Engineer: The target is a bacterial HTH hxlR-type domain-containing protein: MTDLLHGSREVTLFDVYAADCPARDLLSLATGRWAVLVVGALQDGPLRFGALRRRLEGISAKVLTEKLREMEDGGLLDRRVDDRPLAVHYELTPLGRGLVEPLAALRAWAETSCDGARDRTGGATATGG

The starting minibinder is: GPYAGLSPEEKFELQMEALHRYVGRLWRTDQAVNRGEISEDEAARRFARAMEIYREAVREIYQ

Here is the predicted structure of the unmutated complex.
């Protein structure tokens, strides 16, 4: 397989389309509904599990536990165990923080499309100005 | 802008392409940090540049 980094070239769209591209897996993880909401909830700083669950109305404890594990494994957040007092916090990594703005836009589009699904003509929200 | 004639769905597809490229840049930068190839400061600069590129691409789509 050709070395696409020759000459210090940036990772390209070609690399994202590769069959075994981990970036595609990361994007798939990050764009799931609960992942989008977890990122939004953590954008202002670390939260404990209970605070996350309250922010993500309707999520079961089991589902939230699984999603947080997946996001940690994917490098989007860190789980920190403090012992003064004993507490577990979740915090976005720099990678995860980089997704705050784009995922907020995607969430807004999805919410508009859910309302507009009955019309089937509404599309992306304009971002001009 | 160069995309003014596109349908909203076509513009969204372009936005998704820009997002895919952005996520690729983030992922490669993160891997480089984890492998010790760049500093956290350099990674922050690369994250910021990737965001600038993404924002400009989106602006271009919706002008």
């Amino acid at each position: 397989m050709t070395d696409l980094l020759h000459g210090s070239r940036e990772v390209t769209l070609f690399d994202v389309y590769a069959a075994d591209c981990p970036a595609r897996d990361l994007l798939s993880l990050a764009t799931g509904r609960w992942a989008v909401l977890v990122v939004g909830a953590l954008q202002d700083g670390p939260l404990r599990f209970g605070a996350l669950r309250r922010r993500l109305e309707g999520i079961s404890a089991k589902v939230l536990t699984e999603k947080l594990r997946e996001m940690e494994d994917g490098g989007l957040l860190d789980r920190r165990v403090d012992d003064r007092p004993l507490a577990v916090h979740y915090e976005l990594t720099p990678l995860g923080r980089g997704l705050v703005e784009p995922l907020a836009a995607l969430r807004a589009w999805a919410e508009t499309s859910c309302d507009g699904a009955r019309d089937r003509t509404g599309g992306a929200t304009a971002t001009g100005g | 802008g160069p995309y003014a004639g596109l349908s909203p769905e076509e513009k969204f597809e372009l936005q998704m392409e820009a997002l895919h490229r952005y996520v690729g840049r983030l992922w490669r930068t993160d891997q480089a940090v984890n492998r010790g190839e760049i500093s956290e400061d350099e990674a922050a600069r690369r994250f910021a540049r990737a965001m600038e590129i993404y924002r400009e691409a989106v602006r271009e789509i919706y002008q």

Analyst: All structures and binding outcomes here are computed predictions, not measurements.

Engineer: Do E9->I and L26->E give the target a stronger partner than the starting design, our template?

Analyst: No, a far weaker one is predicted. Binder E9 has no steady contact, but binder L26 rests against target L95 and G98. The variant has no reliable pose, so its contacts are unknown. Burying a charge on that nonpolar patch is a plausible cause.

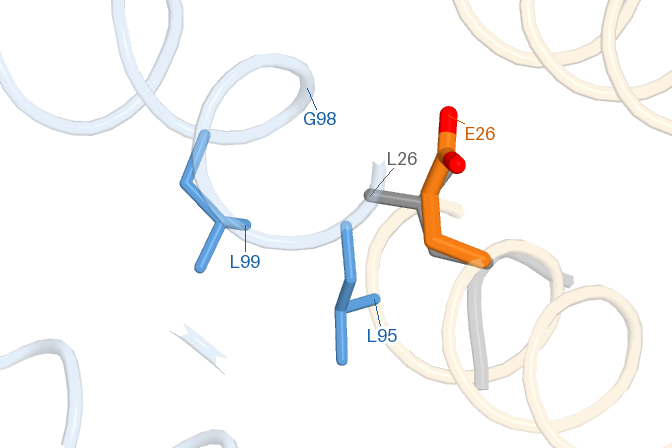
L26->E, with the old side chain gray, the new one orange, and target L95, G98 and L99 blue. In every panel, a dashed line is a polar contact in that particular model; the text follows the consensus of the predictions, so the two can differ.

Engineer: Would H20->M with L26->M bind better or worse than the template?

Analyst: Far worse, by prediction. In the template, binder H20 touches target L27 while binder L26 covers target L95 and G98. Methionine is hydrophobic, yet no convincing complex emerges, so shape may matter at one or both positions.

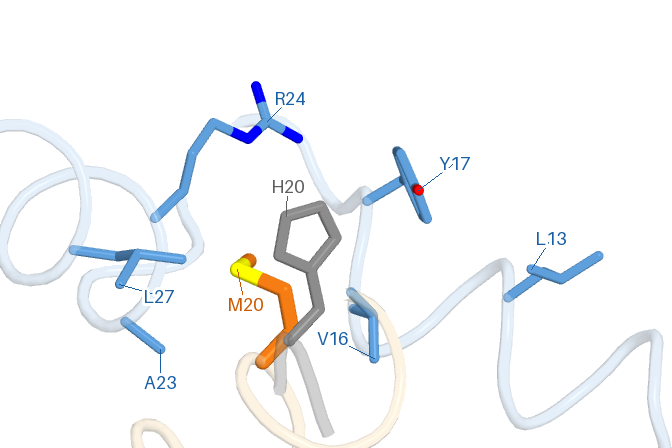
H20->M near target Y17, A23, R24 and L27.

Engineer: Is Y22->Q with G24->F an improvement or a regression?

Analyst: A large predicted regression. Binder Y22 lies against target G98 and P102 and hydrogen-bonds to the G98 backbone, while binder G24 grazes target A23. The variant cannot be placed with confidence. Losing the ring at 22 or adding bulk at 24 could be responsible.

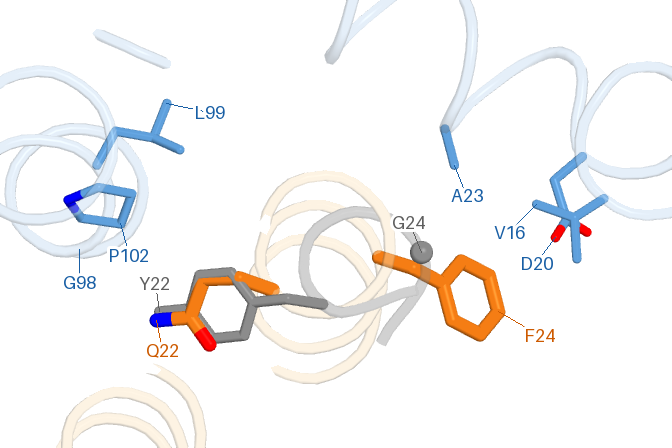
Y22->Q and G24->F with target D20, A23, G98 and P102.

Engineer: Tag P8->H with W27->M as better, worse or a tie.

Analyst: Better in predicted binding, and both substitutions enter the template. Binder W27 contacts target P22, whereas M27 reaches target P22, A23, L26 and L95. Binder H8 brushes target W109, where proline has no steady contact. The pose shifts, bringing binder M16 and L19 onto target L106. Flexible methionine may fit this nonpolar patch better than a rigid ring, though the two substitutions' effects cannot be separated.

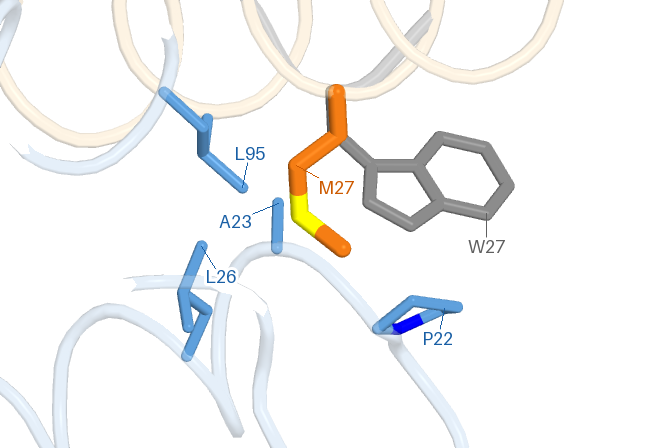
W27->M among target P22, A23, L26 and L95.

Engineer: What would you expect from L26->Y with M51->H?

Analyst: Expect much weaker binding. Binder L26 sits on target L95 and G98, and binder M51, in the second helix, on target E101 and P102. No dependable pose remains. Tyrosine may be too bulky, or histidine too polar.

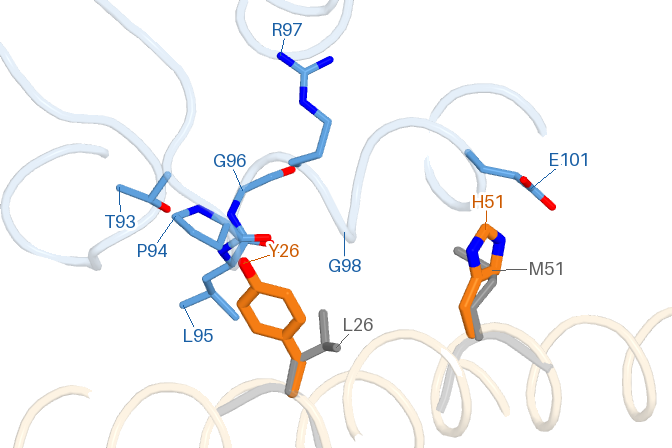
L26->Y and M51->H near target P94, L95, G98 and E101.

Engineer: Does T29->I make a stronger partner?

Analyst: Yes, a stronger one is predicted, and I29 joins the template. Neither threonine nor isoleucine at this first-helix position steadily touches the target, so contacts do not explain the gain. Isoleucine generally suits a helix better and might steady the binder's fold.

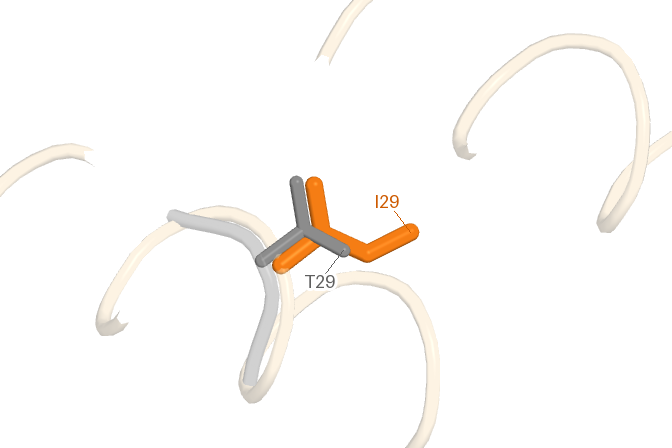
T29->I, with no target residue close enough to be drawn.

Engineer: Would L26->Y with Y54->F bind better or worse?

Analyst: The prediction is far worse. Binder L26 meets target L95 and G98, and binder Y54 meets target P102, but the variant finds no credible pose. Both trials containing L26->Y end this way, which casts suspicion on a ring at 26 without isolating it.

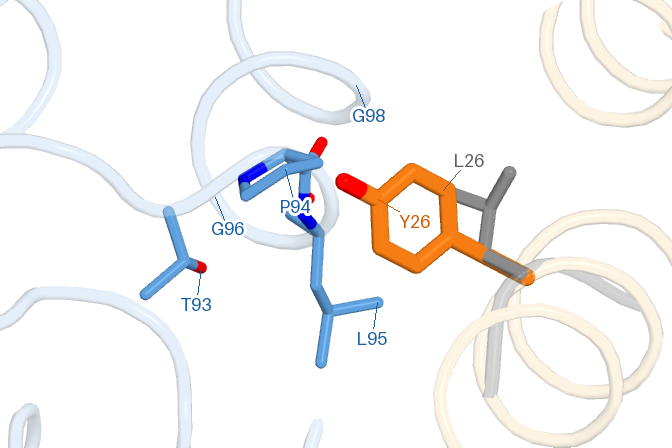
L26->Y beside target P94, L95 and G98.

Engineer: Is F12->D with E17->D an improvement or a regression?

Analyst: A large regression in modelled binding. Binder F12 spans target L106 and W109, while D12 keeps only W109. Binder E17 leans on and hydrogen-bonds to target Y17, which the shorter D17 only skims. Binder H20 also moves from target A23 to L27. Aspartate probably offers too little nonpolar surface at 12, too little reach at 17, or both.

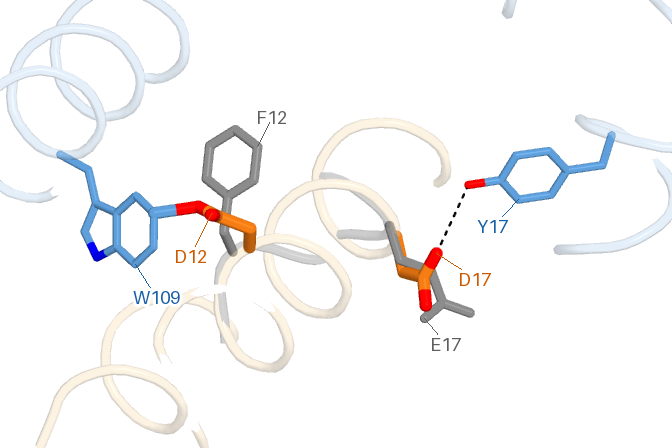
F12->D and E17->D with target Y17 and W109.

Engineer: Better, worse or a tie for H20->N with M51->F?

Analyst: Worse, by a wide predicted margin. Binder H20 nestles against target D20, A23 and R24, and N20 trades that for a hydrogen bond to the R24 backbone. Binder F51 keeps methionine's contacts with target E101 and P102, but binder R55 loses its salt bridge to E101. The new bond may not repay those losses.

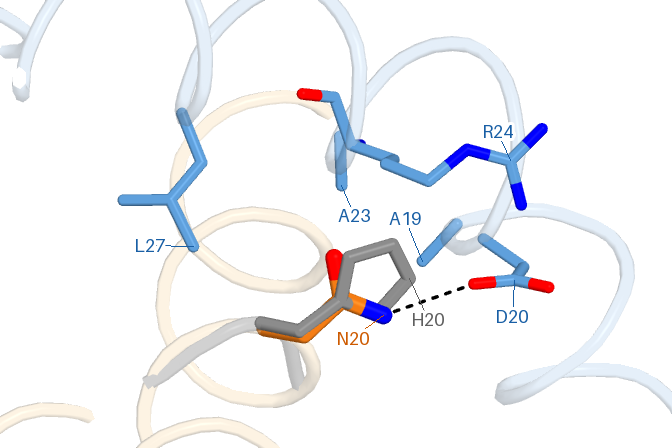
H20->N near target D20, A23, R24 and L27.

Engineer: What should I expect from L19->Y with M51->E?

Analyst: Expect far weaker binding. Binder L19 sits among target L27, P102 and L106, and binder M51 touches target E101 and P102. The variant's placement is uncertain. Tyrosine could crowd the hydrophobic site, and glutamate could repel target E101.

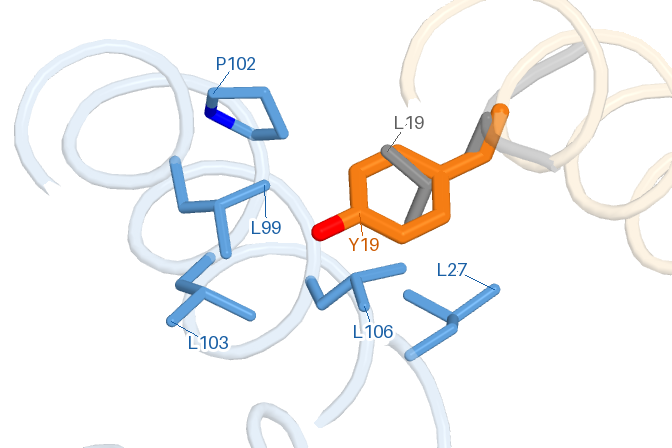
L19->Y among target L27, L99, P102 and L106.

Engineer: Do V23->A and M51->L give the target a stronger partner?

Analyst: Yes, the computed binding is stronger, and both carry into the template. Binder V23 touches target A23 and L26, while alanine there touches target A23 and L27. Binder L51 keeps target E101 but gives up P102. As the pose shifts, binder H20 gains target L27, binder L26 gains target L99, and binder D30 gains target L95, though binder M27 leaves target A23. A smaller residue at 23 may let the helix settle closer, but L51 could also contribute.

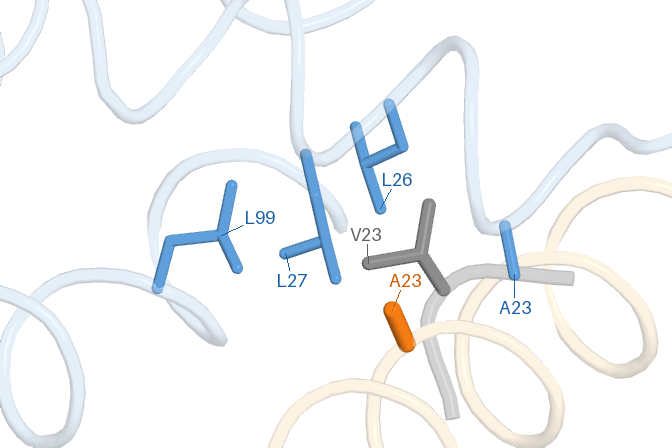
Binder V23->A facing target A23, L26, L27 and L99.

Engineer: Would Y22->L bind better or worse?

Analyst: Far worse, the prediction says, with no trustworthy pose. Leucine cannot make tyrosine's hydrogen bond to the target G98 backbone and has no flat ring to lay over G98 and P102. This lone substitution suggests that hydrophobicity is not enough here, consistent with the trial containing Y22->Q, which also removes the ring.

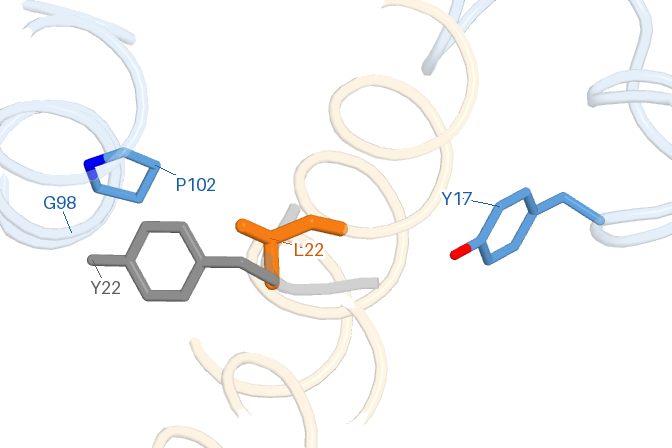
Y22->L with target Y17, G98 and P102.

Engineer: Is D30->E with Y62->D an improvement or a regression?

Analyst: A steep regression in predicted binding. Binder D30 rests on target L95, which E30 only grazes. Binder Y62 lightly touches target W109, while D62 has no steady contact. The pose shifts and binder H8 loses its packing on W109. Since position 30 keeps its charge, any harm there probably comes from length.

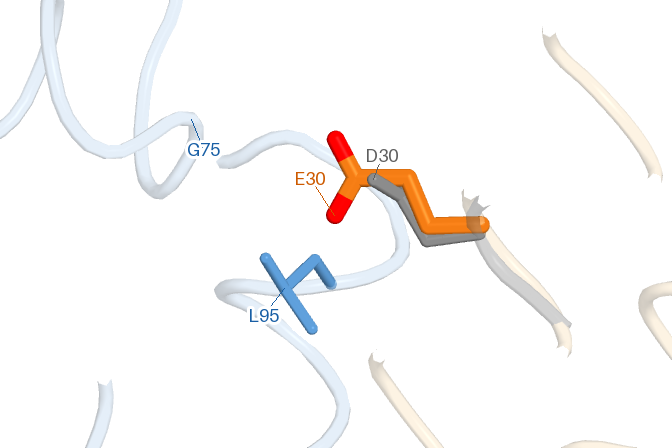
D30->E near target G75 and L95.

Engineer: How would you tag binder A23->Q: better, worse or a tie?

Analyst: Much worse, as modelled. The alanine faces target A23 and L27, and with glutamine no reliable complex is found. Valine and alanine both fit at this position, so the site probably lacks room or polar partners for a long amide side chain.

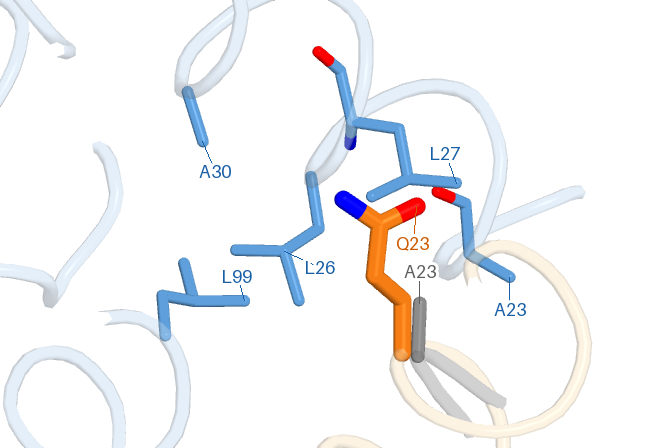
Binder A23->Q facing target A23, L26, L27 and A30.

Engineer: What would you expect from A4->S with F47->L?

Analyst: Expect much weaker binding. Binder position 4 lies in a loop and makes no steady contact either way. Binder F47 presses on target P94, which L47 scarcely reaches. The pose shifts, and binder D30 comes off target L95. The missing ring is the likelier cause, although it is not isolated.

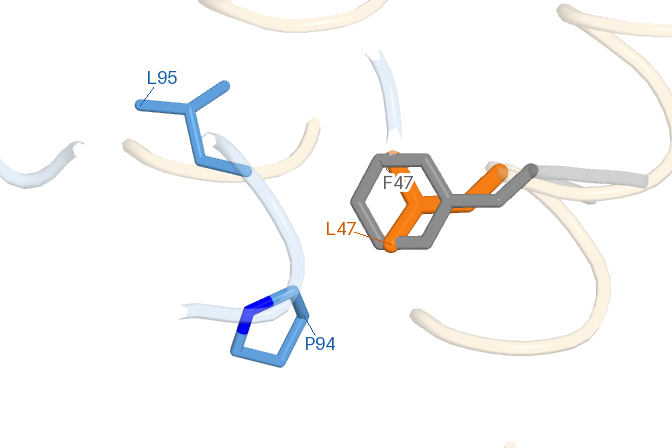
F47->L beside target P94 and L95.

Engineer: Do L19->I and Y54->V make a stronger partner?

Analyst: No, a far weaker one by prediction. Binder L19 contacts target L27, P102 and L106, and binder Y54 also covers P102. The variant has no well-defined pose. Both new side chains branch next to the backbone, which may spoil the fit, and valine has much less reach than tyrosine.

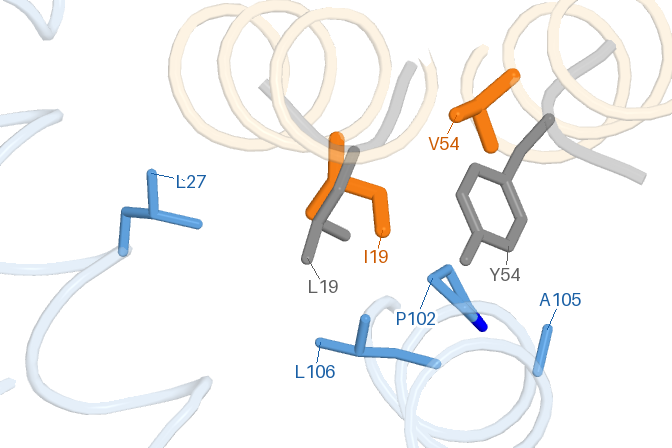
L19->I and Y54->V with target L27, P102, A105 and L106.

Engineer: Would M16->W with H20->V bind better or worse?

Analyst: Neither. Predicted binding is about the same, and the template stays. Binder M16 touches target L106, while W16 touches target L27 and T31. Binder V20 keeps histidine's contact with target L27 and adds R24. In the shifted pose, binder E17 forms a salt bridge with target R24, and binder M27 regains target A23. Binder A23, D30 and R55 lose their packing on target A23, L95 and E101, respectively. Gains and losses appear to cancel.

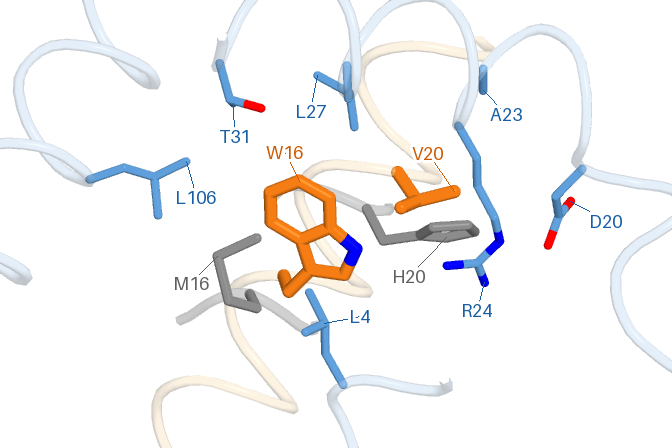
M16->W and H20->V near target R24, L27, T31 and L106.

Engineer: Which design is best overall?

Analyst: The template carrying P8->H, V23->A, W27->M, T29->I and M51->L. It has a confidently modelled interface and is predicted to bind far better than the start. Its sequence is: GPYAGLSHEEKFELQMEALHRYAGRLMRIDQAVNRGEISEDEAARRFARALEIYREAVREIYQ

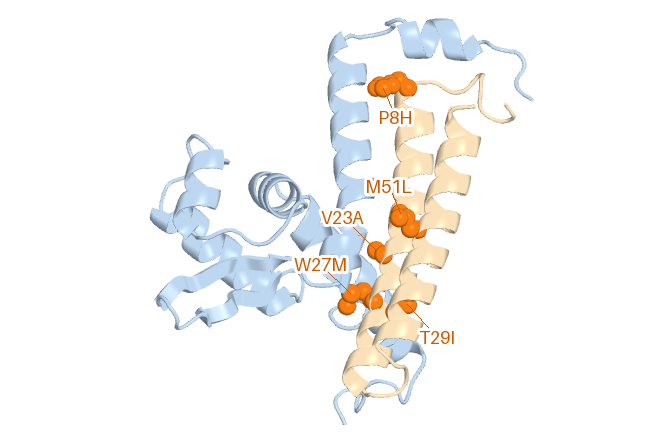
The final complex, with the target pale blue, the binder pale orange, and side chains that differ from the start as orange spheres.

Engineer: What does this target want from a binder?

Analyst: The predictions favor a closely fitted, mostly nonpolar helix face. At its center, binder L19 meets target L27, P102 and L106, binder Y22 covers target G98 and P102 and hydrogen-bonds to the G98 backbone, and a small alanine at binder 23 faces target A23 and L27. Binder L26 sits on target L95, G98 and L99, and flexible binder M27 on target P22, L26 and L95.

Around that core, they favor binder H8 and F12 against target W109, and a short binder D30 against target L95. The second helix supplies F47 and Y54 as rings for target P94 and P102, and L51 and a salt-bridging R55 for target E101. Isoleucine is favored at binder 29 despite making no steady contact, and binder 16 and 20 tolerate at least the tryptophan and valine pair.

The clearest things to avoid are leucine at binder 22 and glutamine at 23, each seen alone. Paired substitutions also argue, less directly, against replacing binder L19 or L26, removing the rings at 12, 47 or 54, and putting a negative charge beside target E101.